# Substitutions in an antibody against a Rotaria TLDc protein

The target is a TLDc domain-containing protein from Rotaria: MLINRSFRTSKKWSLIYKATEHDFSSDDFHRLCDNHGAILTLIETRRRLHRRKHDSIFGGYTTVPWSSQHRFHHDPQAFLFQLSQDDIIRFHLRSNDQIAVSHYPETGPVFGLNDIYICDRSNQCKLSHSKFPYSYEDLEENGKGRKTFSKSNHFFVHEIEVYTAIA

The starting antibody Fv, with heavy (H:) and light (L:) chains each numbered sequentially, is: VH: QVQLQESGPGLVKPSETLSLTCTVSGGSLDYDFWSWVRQPPGKGLEWIGYIIYFVITVYNPSLKSRLTISVDMSKSQFSLTLSSATAADTAVYYCARFLLFRRDGEKDYWGQGTLVTVSS VL: DIVMTQSPLSLPVTPGEPASISCRSSQSLVYNDDINYLAWYLQKPGQSPQLLIYLNSKRFSGVPDRFSGSGSGTDFTLKISRVEAEDVGVYYCMQYGDTPPTFGQGTRLEIK

The two are predicted to dock like this:
């Protein structure tokens, strides 16, 4: 599982959604992911159509369960992350008064306003994008703005995995 | 500097469709929150709705059944239609980039407002 | 919808004197993160609204320090420590923690 390689943790995680198995639609994401406890979301991007190698595995952690309401939530424990070689780069909120997650029934997972935005049917639609750094900050000074998580401002998604922590 | 300007007919007949367009200059429409707010004469402000990413609309439930907000990226415009207009829809209509969840120091941008009168 | 109720609706003030405007929400504006999603706007005569205070107590850039916001939960207050002639207009509180965002009915501040 991507999660154990990515986080080097003994914590147990239950996979609740895998987009290649359950469909990339926002309806399927919400049906399987809504109203679960602490959530870890991993995203594997598809590069431009002529490239076979994805840019990175990235995602976010939040203690706020996903929902199908138009709502914005704070979560001081939330962070984004990106794999870099064999390491994990974490990105924290600029302050506790920043939006950690945005909930839209029409989309997949969205972190911040909209530091990571995963569109409906993200394997077929190139509306996924990143406004990072916006709600979250880049203390490592990656310096690529909206291209930090992908070389393109907009991207296709190859895989989404969502996990909840096992108590 | 981002500027917003409302345009459209100032007079609409009852039962017809109220239509307004907001033209955005000095910035891009691509991924921000583009909103409509109205103010009936002598009354307070009422949020109508917003659109982001050309697809996601969030509407005031009291207006939802009659309301459409859309974007034309090629013209740098977003639009409001409100079907079955009544006298209660008479108001000054503002377009705005109106999202208070932005980072500290980021500015809202509002149009000047345009009066639409619904009258026979 | 969260109903926002302002008091008073009309506020005549002598220049140099303090002013206070109350805003009450029909339900708590705190969503388990101790943050109050309340803003204050001023609409000067013939102008579009302008932001004064966000997150209940944070002054927007360029807003004079005579403006302050306070309160929590359901009860909020905007204070102007010394009213100036340029402060004339209609003040609105607005909640933005729940959809749809909703405004109070407004408080008209006038120089008497």
């Amino acid at each position: 599982m991507l999660i154990n390689r990515s986080f080097r943790t003994s914590k147990k995680w239950s996979l609740i959604y895998k987009a290649t198995e359950h469909d990339f639609s926002s309806d399927d994401f919400h049906r399987l992911c809504d109203n679960h406890g602490a959530i870890l979301t991993l995203i594997e991007t598809r590069r431009r159509l002529h490239r076979r190698k994805h840019d990175s595995i990235f995602g976010g952690y939040t203690t706020v369960p996903w929902s199908s309401q138009h709502r914005f939530h704070h979560d001081p424990q939330a962070f984004l992350f990106q794999l870099s070689q064999d390491d994990i780069i974490r990105f924290h909120l600029r302050s506790n008064d920043q939006i950690a997650v945005s909930h839209y029934p029409e989309t997949g997972p969205v972190f911040g306003l909209n530091d990571i935005y995963i569109c409906d049917r993200s394997n077929q639609c190139k509306l996924s994008h990143s406004k990072f750094p916006y709600s979250y900050e880049d203390l490592e000074e990656n310096g690529k703005g909206r291209k930090t998580f992908s070389k393109s401002n907009h991207f296709f998604v190859h895989e989404i995995e969502v996990y909840t922590a096992i108590a | 500097q981002v500027q917003l300007q409302e345009s459209g007919p100032g007079l609409v007949k009852p039962s017809e469709t109220l239509s307004l367009t907001c033209t955005v200059s000095g910035g891009s429409l691509d991924y921000d929150f583009w909103s409509w707010v109205r103010q009936p004469p002598g009354k307070g402000l009422e949020w109508i709705g917003y659109i982001i990413y050309f697809v996601i609309t969030v509407y005031n439930p009291s207006l939802k059944s009659r309301l459409t907000i859309s974007v034309d990226m090629s013209k740098s415009q977003f639009s409001l239609t409100l079907s079955s207009a009544t006298a209660a829809d008479t108001a000054v209509y503002y377009c705005a980039r109106f999202l208070l969840f932005r980072r500290d120091g980021e500015k809202d941008y509002w149009g000047q407002g345009t009066l639409v009168t619904v009258s026979s | 919808d969260i109903v926002m109720t302002q008091s008073p609706l009309s506020l005549p003030v002598t220049p140099g004197e303090p002013a206070s405007i109350s805003c009450r929400s029909s339900q708590s504006l705190v969503y388990n993160d101790d943050i109050n999603y309340l803003a204050w706007y001023l609409q000067k005569p013939g102008q579009s609204p302008q932001l004064l205070i966000y997150l209940n107590s944070k002054r927007f850039s360029g807003v004079p320090d005579r403006f302050s916001g306070s309160g929590s939960g359901t009860d909020f207050t905007l204070k102007i420590s010394r009213v100036e002639a340029e402060d004339v207009g209609v003040y609105y509180c607005m909640q933005y923690g729940d959809t749809p965002p909703t405004f109070g009915q407004g408080t008209r501040l006038e120089i008497k």

Every structure and effect described here comes from comparing computer predictions, not from measurement.

## 1. Light-chain position 98

Changing L:aspartate 98 to glutamine leaves an about equally good predicted binder. Either side chain in this CDR-L3 position only grazes target Arg71, so the charge seems to matter little here. The starting design remains the reference, the best design so far, on which each mutant is built.

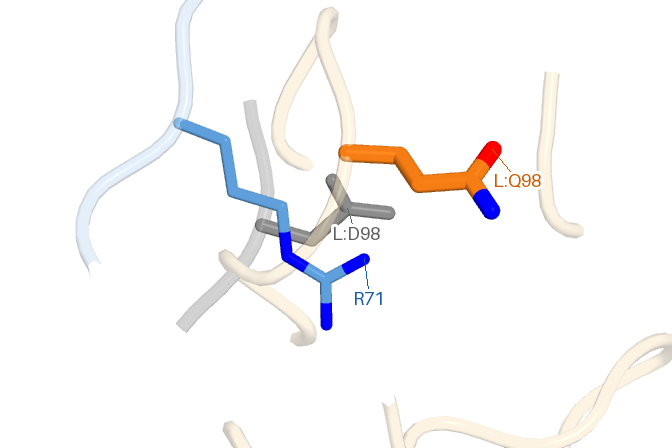
L:aspartate 98 to glutamine beside target Arg71, with the old side chain gray, the new one orange and the target blue. In every panel, a dashed line is a polar contact in that particular model; only those that persist from model to model count as bonds in the text.

## 2. The heavy-chain loops and CDR-L1

This mutant combines H:aspartate 32 to serine, H:tyrosine 53 to serine, H:glutamate 106 to proline and L:isoleucine 35 to valine, and is predicted to bind far more loosely.

In the reference, H:Tyr53 rests against target Asn114, Tyr117 and His129 and hydrogen-bonds to Asn114. H:Glu106 bonds to target Tyr134, and L:Ile35 meets target His74. Serine could hardly fill the tyrosine's space, but the mutant cannot be placed reliably on the target, so the cause is uncertain.

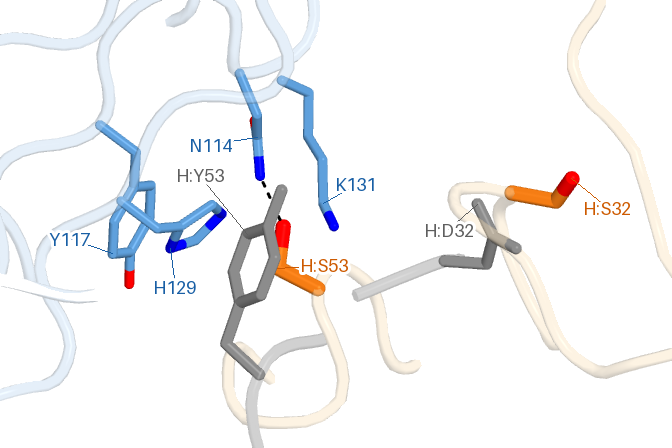
H:tyrosine 53 to serine and H:aspartate 32 to serine, with target Asn114, Tyr117, His129 and Lys131.

## 3. Two positions on each chain

Following H:isoleucine 56 to phenylalanine, H:arginine 103 to tyrosine, L:tyrosine 37 to methionine and L:leucine 55 to tyrosine, the antibody is expected to bind far less tightly.

No dependable binding geometry emerges. H:Ile56 ordinarily fits against target Tyr104, Thr107 and Tyr117, where a ring may be too bulky. Methionine also lacks the hydroxyl that lets L:Tyr37 hydrogen-bond to target His74.

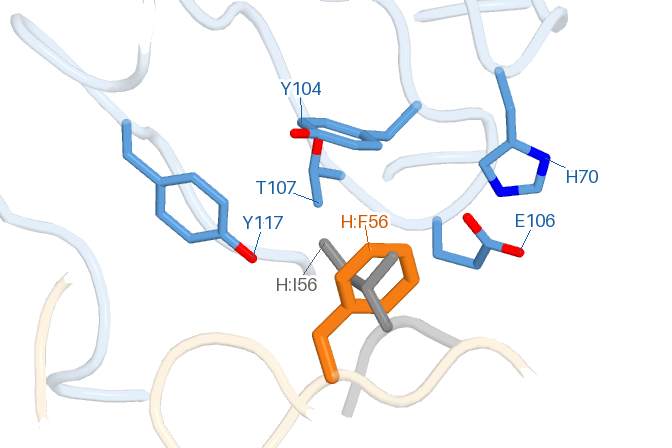
H:isoleucine 56 to phenylalanine among target Tyr104, Thr107 and Tyr117.

## 4. CDR-H3, CDR-L1 and CDR-L3

The computed effect of H:arginine 103 to alanine, L:asparagine 32 to isoleucine and L:proline 101 to tyrosine is an improvement in binding.

H:Arg103 sits close to target Arg94, another positive charge; alanine removes that likely repulsion and touches target Asp97. L:Ile32 finds a nonpolar partner in target Pro65, where asparagine has no stable contact, while L:Tyr101 just brushes target Phe72.

Elsewhere, H:Arg102 replaces H:Glu106 in hydrogen-bonding to target Tyr134, and L:Asp33 gains bonds to target His73 and the His74 backbone. The credit cannot be divided, and all three substitutions enter the reference.

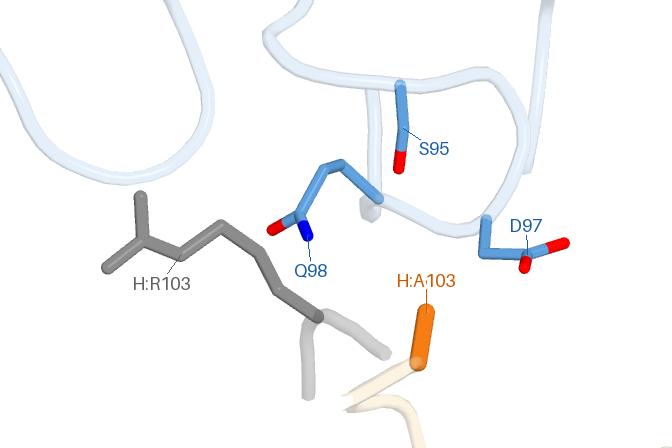
H:arginine 103 to alanine in superimposed binders, near target Ser95, Asp97 and Gln98.

## 5. CDR-H2 and CDR-L3

For the mutant with H:tyrosine 53 to leucine, H:isoleucine 56 to valine and L:aspartate 98 to glutamate, predicted binding strength shrinks sharply.

Without a trustworthy mutant complex, only the old contacts offer clues. Leucine cannot reproduce the hydrogen bond from H:Tyr53 to target Asn114, and valine offers less surface to target Tyr104 and Tyr117. L:Asp98 now forms a salt bridge with target Arg71, which a longer acid might disturb.

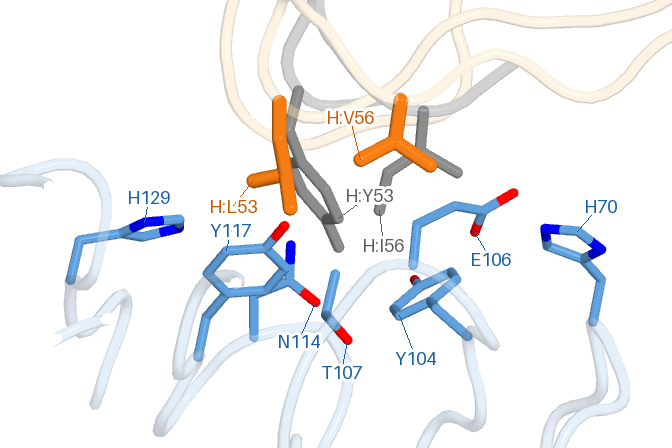
H:tyrosine 53 to leucine and H:isoleucine 56 to valine, near target Tyr104, Asn114 and Tyr117.

## 6. Three aromatics and an aspartate

Modelling suggests that with H:tyrosine 31 to isoleucine, H:phenylalanine 33 to isoleucine, H:phenylalanine 54 to glutamate and L:aspartate 98 to glutamine, the antibody gains affinity.

Whereas H:Tyr31 meets only target Lys131, isoleucine also reaches Leu113, Asn114 and Tyr134, bonding to the last through its backbone. H:Ile33 gives up target Leu113 but keeps Phe72, which H:Tyr50 and H:Ile52 now join. Smaller CDR-H1 side chains may let the heavy chain settle closer.

Neither residue at H:54 makes a lasting contact. The light chain loses its salt bridge to target Arg71 and hydrogen bonds to His74, yet this mutant becomes the reference.

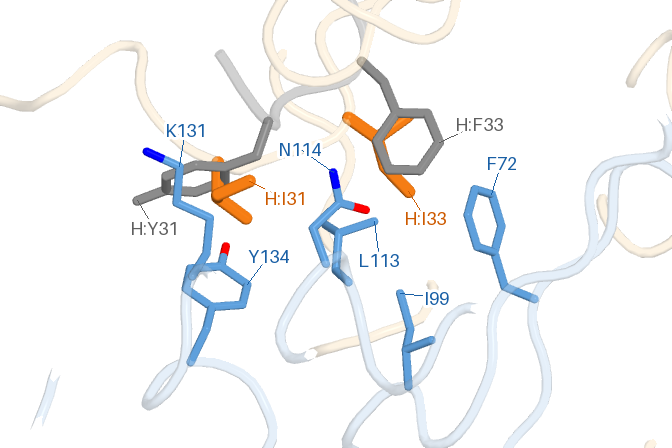
H:tyrosine 31 to isoleucine and H:phenylalanine 33 to isoleucine, with target Phe72, Leu113, Lys131 and Tyr134.

## 7. CDR-H1, CDR-H3 and CDR-L3

Changing H:aspartate 30 to tryptophan, H:phenylalanine 101 to isoleucine and L:glycine 97 to glutamine leaves a weaker predicted binder.

H:Asp30 forms salt bridges with target Lys131 and Arg146, while tryptophan merely skims Lys131, a plausible source of the loss. H:Ile101 still contacts target Phe72 and Ile99 but lacks the earlier backbone bond to His74. Position L:97 stays marginal, and light-chain bonds regained at target His74 apparently do not compensate.

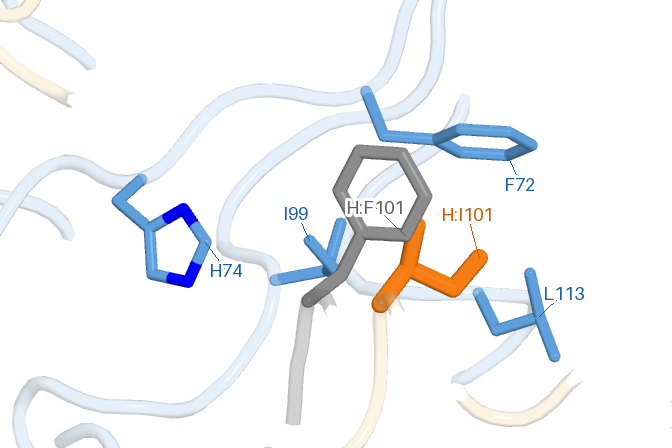
H:phenylalanine 101 to isoleucine beside target Phe72, His74, Ile99 and Leu113.

## 8. Heavy-chain position 32

Here H:aspartate 32 to glycine is evaluated alone, and the result is a tighter predicted binder.

The contacts do not explain this. A hydrogen bond to target Tyr134 disappears, glycine scarcely reaches target Leu113, and H:Ile31 loses target Asn114. Perhaps glycine relaxes the loop or avoids the cost of partly burying a charge. The reference now carries H:Gly32.

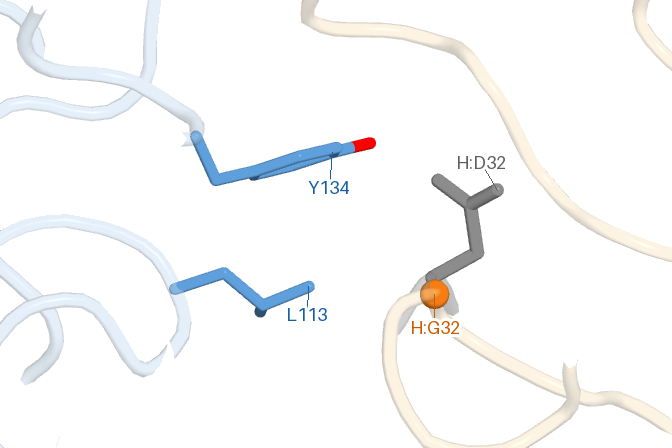
H:aspartate 32 to glycine near target Leu113 and Tyr134.

## 9. Two loops and a framework position

Following H:glutamate 106 to aspartate, L:isoleucine 35 to valine and L:tyrosine 54 to glutamine, the antibody is expected to bind about as tightly as the reference.

Glancing contacts become firmer: H:Asp106 hydrogen-bonds to target Tyr134, and L:Val35 settles against target His74. However, the framework bond from L:Tyr54 to target Asp97 is lost. These effects may cancel or each be small, and the reference stands.

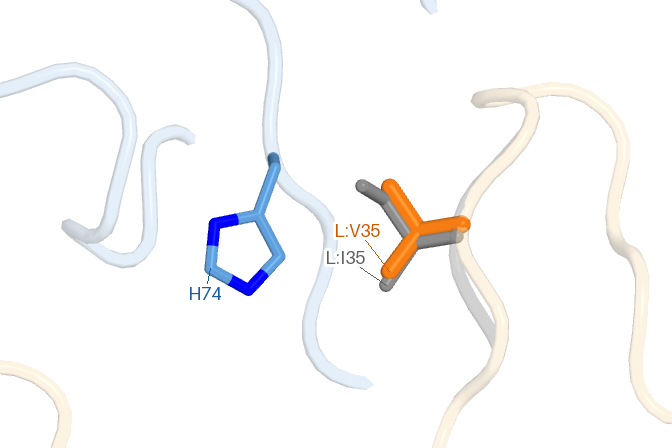
L:isoleucine 35 to valine beside target His74.

## 10. CDR-H1, CDR-H2 and CDR-L2

The modelled effect of H:leucine 29 to isoleucine, H:tyrosine 53 to asparagine and L:phenylalanine 60 to alanine is a reduction in binding.

By now H:Tyr53 lies against target His129, Lys131 and His154, hydrogen-bonding to Asn153 and His154. The shorter asparagine instead engages target Asn114 and the Leu113 backbone, while H:Val55 loses target His129 and H:Ile56 loses target Tyr117. The other substituted positions make no consistent contact, so H:53 is the likeliest cause, though indirect effects remain possible.

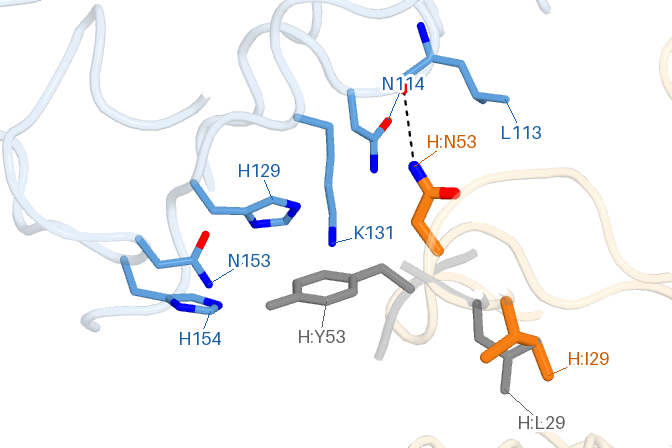
H:tyrosine 53 to asparagine and H:leucine 29 to isoleucine, with target Leu113, Asn114, His129, Asn153 and His154.

## 11. CDR-H1, CDR-L1 and CDR-L3

With H:glycine 32 to serine, L:tyrosine 31 to lysine, L:isoleucine 35 to leucine and L:glycine 97 to arginine, predicted binding strength falls steeply.

In the reference, target Arg71 rests against L:Tyr31 and bonds to the L:Gly97 backbone. Placing positive charges at both positions probably repels it, and serine may undo the benefit of H:Gly32. The mutant has no reliable placement against which to check either idea.

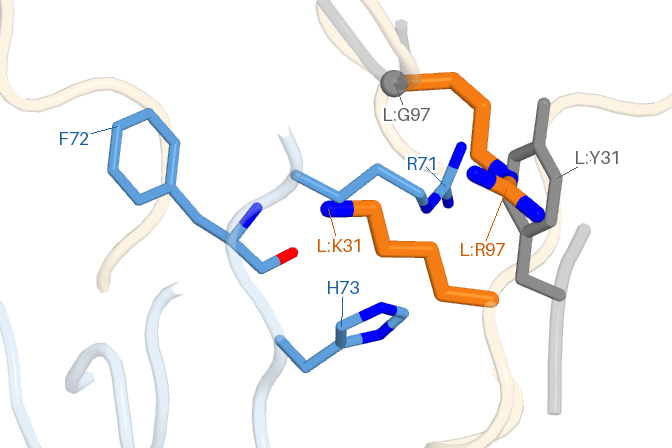
L:tyrosine 31 to lysine and L:glycine 97 to arginine in superimposed binders, near target Arg71, Phe72 and His73.

## 12. CDR-H1, CDR-H2 and CDR-L3

Modelling suggests that with H:isoleucine 31 to valine, H:tyrosine 53 to phenylalanine, H:isoleucine 56 to glutamine and L:threonine 99 to glycine, the antibody loses a great deal of affinity.

Lacking a hydroxyl, H:Phe53 leaves target Asn153 and His154 for Leu113, Asn114 and Tyr134. Target Lys131 loses both its packing with H:31 and its salt bridge with H:Asp30. New hydrogen bonds, from H:Gln56 to target Tyr117 and between the backbones of L:Gly99 and target His70, seem insufficient to repay this.

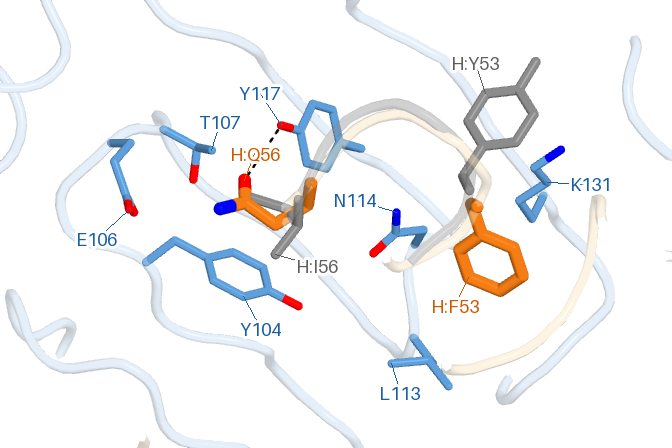
H:tyrosine 53 to phenylalanine and H:isoleucine 56 to glutamine, with target Tyr104, Leu113, Asn114, Tyr117 and Lys131.

## 13. CDR-H1, CDR-H3 and CDR-L1

Changing H:isoleucine 33 to leucine, H:alanine 103 to proline, L:tyrosine 31 to threonine and L:isoleucine 32 to leucine leaves a far weaker predicted binder.

H:Ile33 now touches target Phe72 and Leu113, but leucine keeps only Phe72, from which H:Tyr50 and H:Ile52 withdraw. L:Thr31 hardly reaches target Arg71, L:Leu32 loses target Pro65, and H:Asp30 loses target Arg146. Although H:Pro103 adds packing at target Asp97 and Gln98, the scattered losses suggest that side-chain shape matters as well as hydrophobicity.

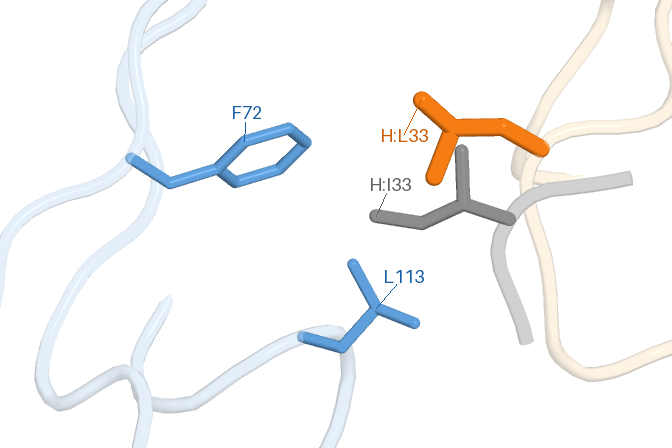
H:isoleucine 33 to leucine beside target Phe72 and Leu113.

## 14. Heavy-chain position 106

Evaluated alone, H:glutamate 106 to aspartate gives a binder predicted to be about as tight as the reference.

Aspartate packs against and hydrogen-bonds to target Tyr134, which glutamate only brushes. The new bond may simply replace one with water, and the substitution is not kept.

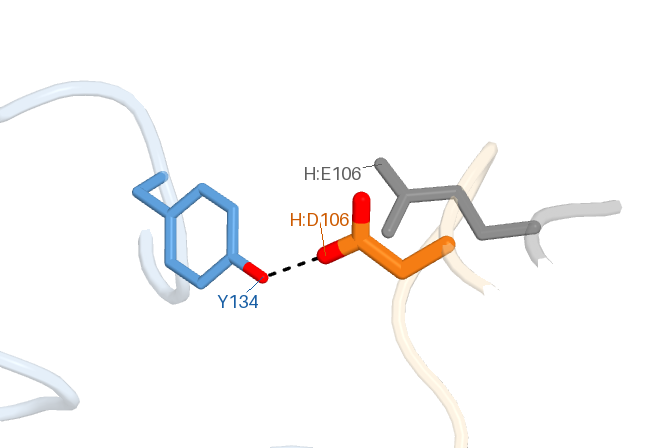
H:glutamate 106 to aspartate beside target Tyr134.

## What this target wants

The best design combines mutants 4, 6 and 8 and is predicted to bind far better than the start: VH: QVQLQESGPGLVKPSETLSLTCTVSGGSLDIGIWSWVRQPPGKGLEWIGYIIYEVITVYNPSLKSRLTISVDMSKSQFSLTLSSATAADTAVYYCARFLLFRADGEKDYWGQGTLVTVSS VL: DIVMTQSPLSLPVTPGEPASISCRSSQSLVYIDDINYLAWYLQKPGQSPQLLIYLNSKRFSGVPDRFSGSGSGTDFTLKISRVEAEDVGVYYCMQYGQTPYTFGQGTRLEIK

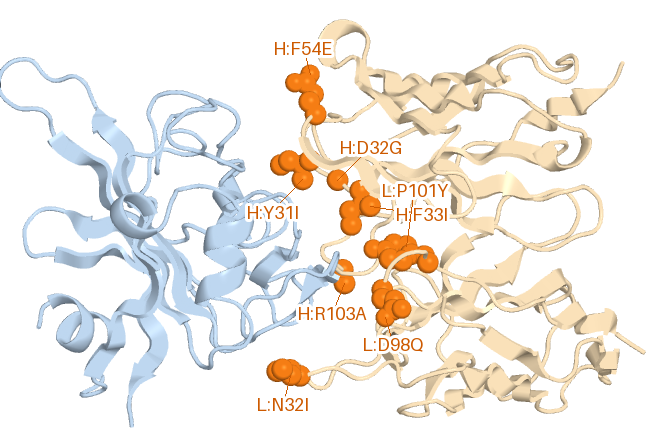
The whole complex, with the target pale blue, the antibody pale orange and side chains that differ from the start as orange spheres.

The predictions favor hydrophobic packing around target Phe72, Ile99 and Leu113, supplied by H:Ile33, H:Tyr50, H:Ile52 and H:Phe101. In CDR-H1 they favor H:Ile31 against target Lys131 and Tyr134, followed by H:Gly32, the only gain shown in isolation. In CDR-H2 they favor H:Tyr53, with both ring and hydroxyl, near target Asn153 and His154, and H:Ile56 against target Tyr104 and Tyr117.

Favored charge pairs are H:Asp30 with target Lys131 and Arg146, H:Asp104 with target Arg94, and L:Lys58 with target Asp97. The light chain also offers aromatic L:Tyr31 to target Arg71, nonpolar L:Ile32 to Pro65, and hydrogen bonds from L:Asp33 and L:Tyr37 around His74.

The predictions argue against adding positive charge near target Arg71 or Arg94, and against replacing H:Tyr53, H:Ile56 or L:Tyr31, although all of that evidence comes from combined substitutions.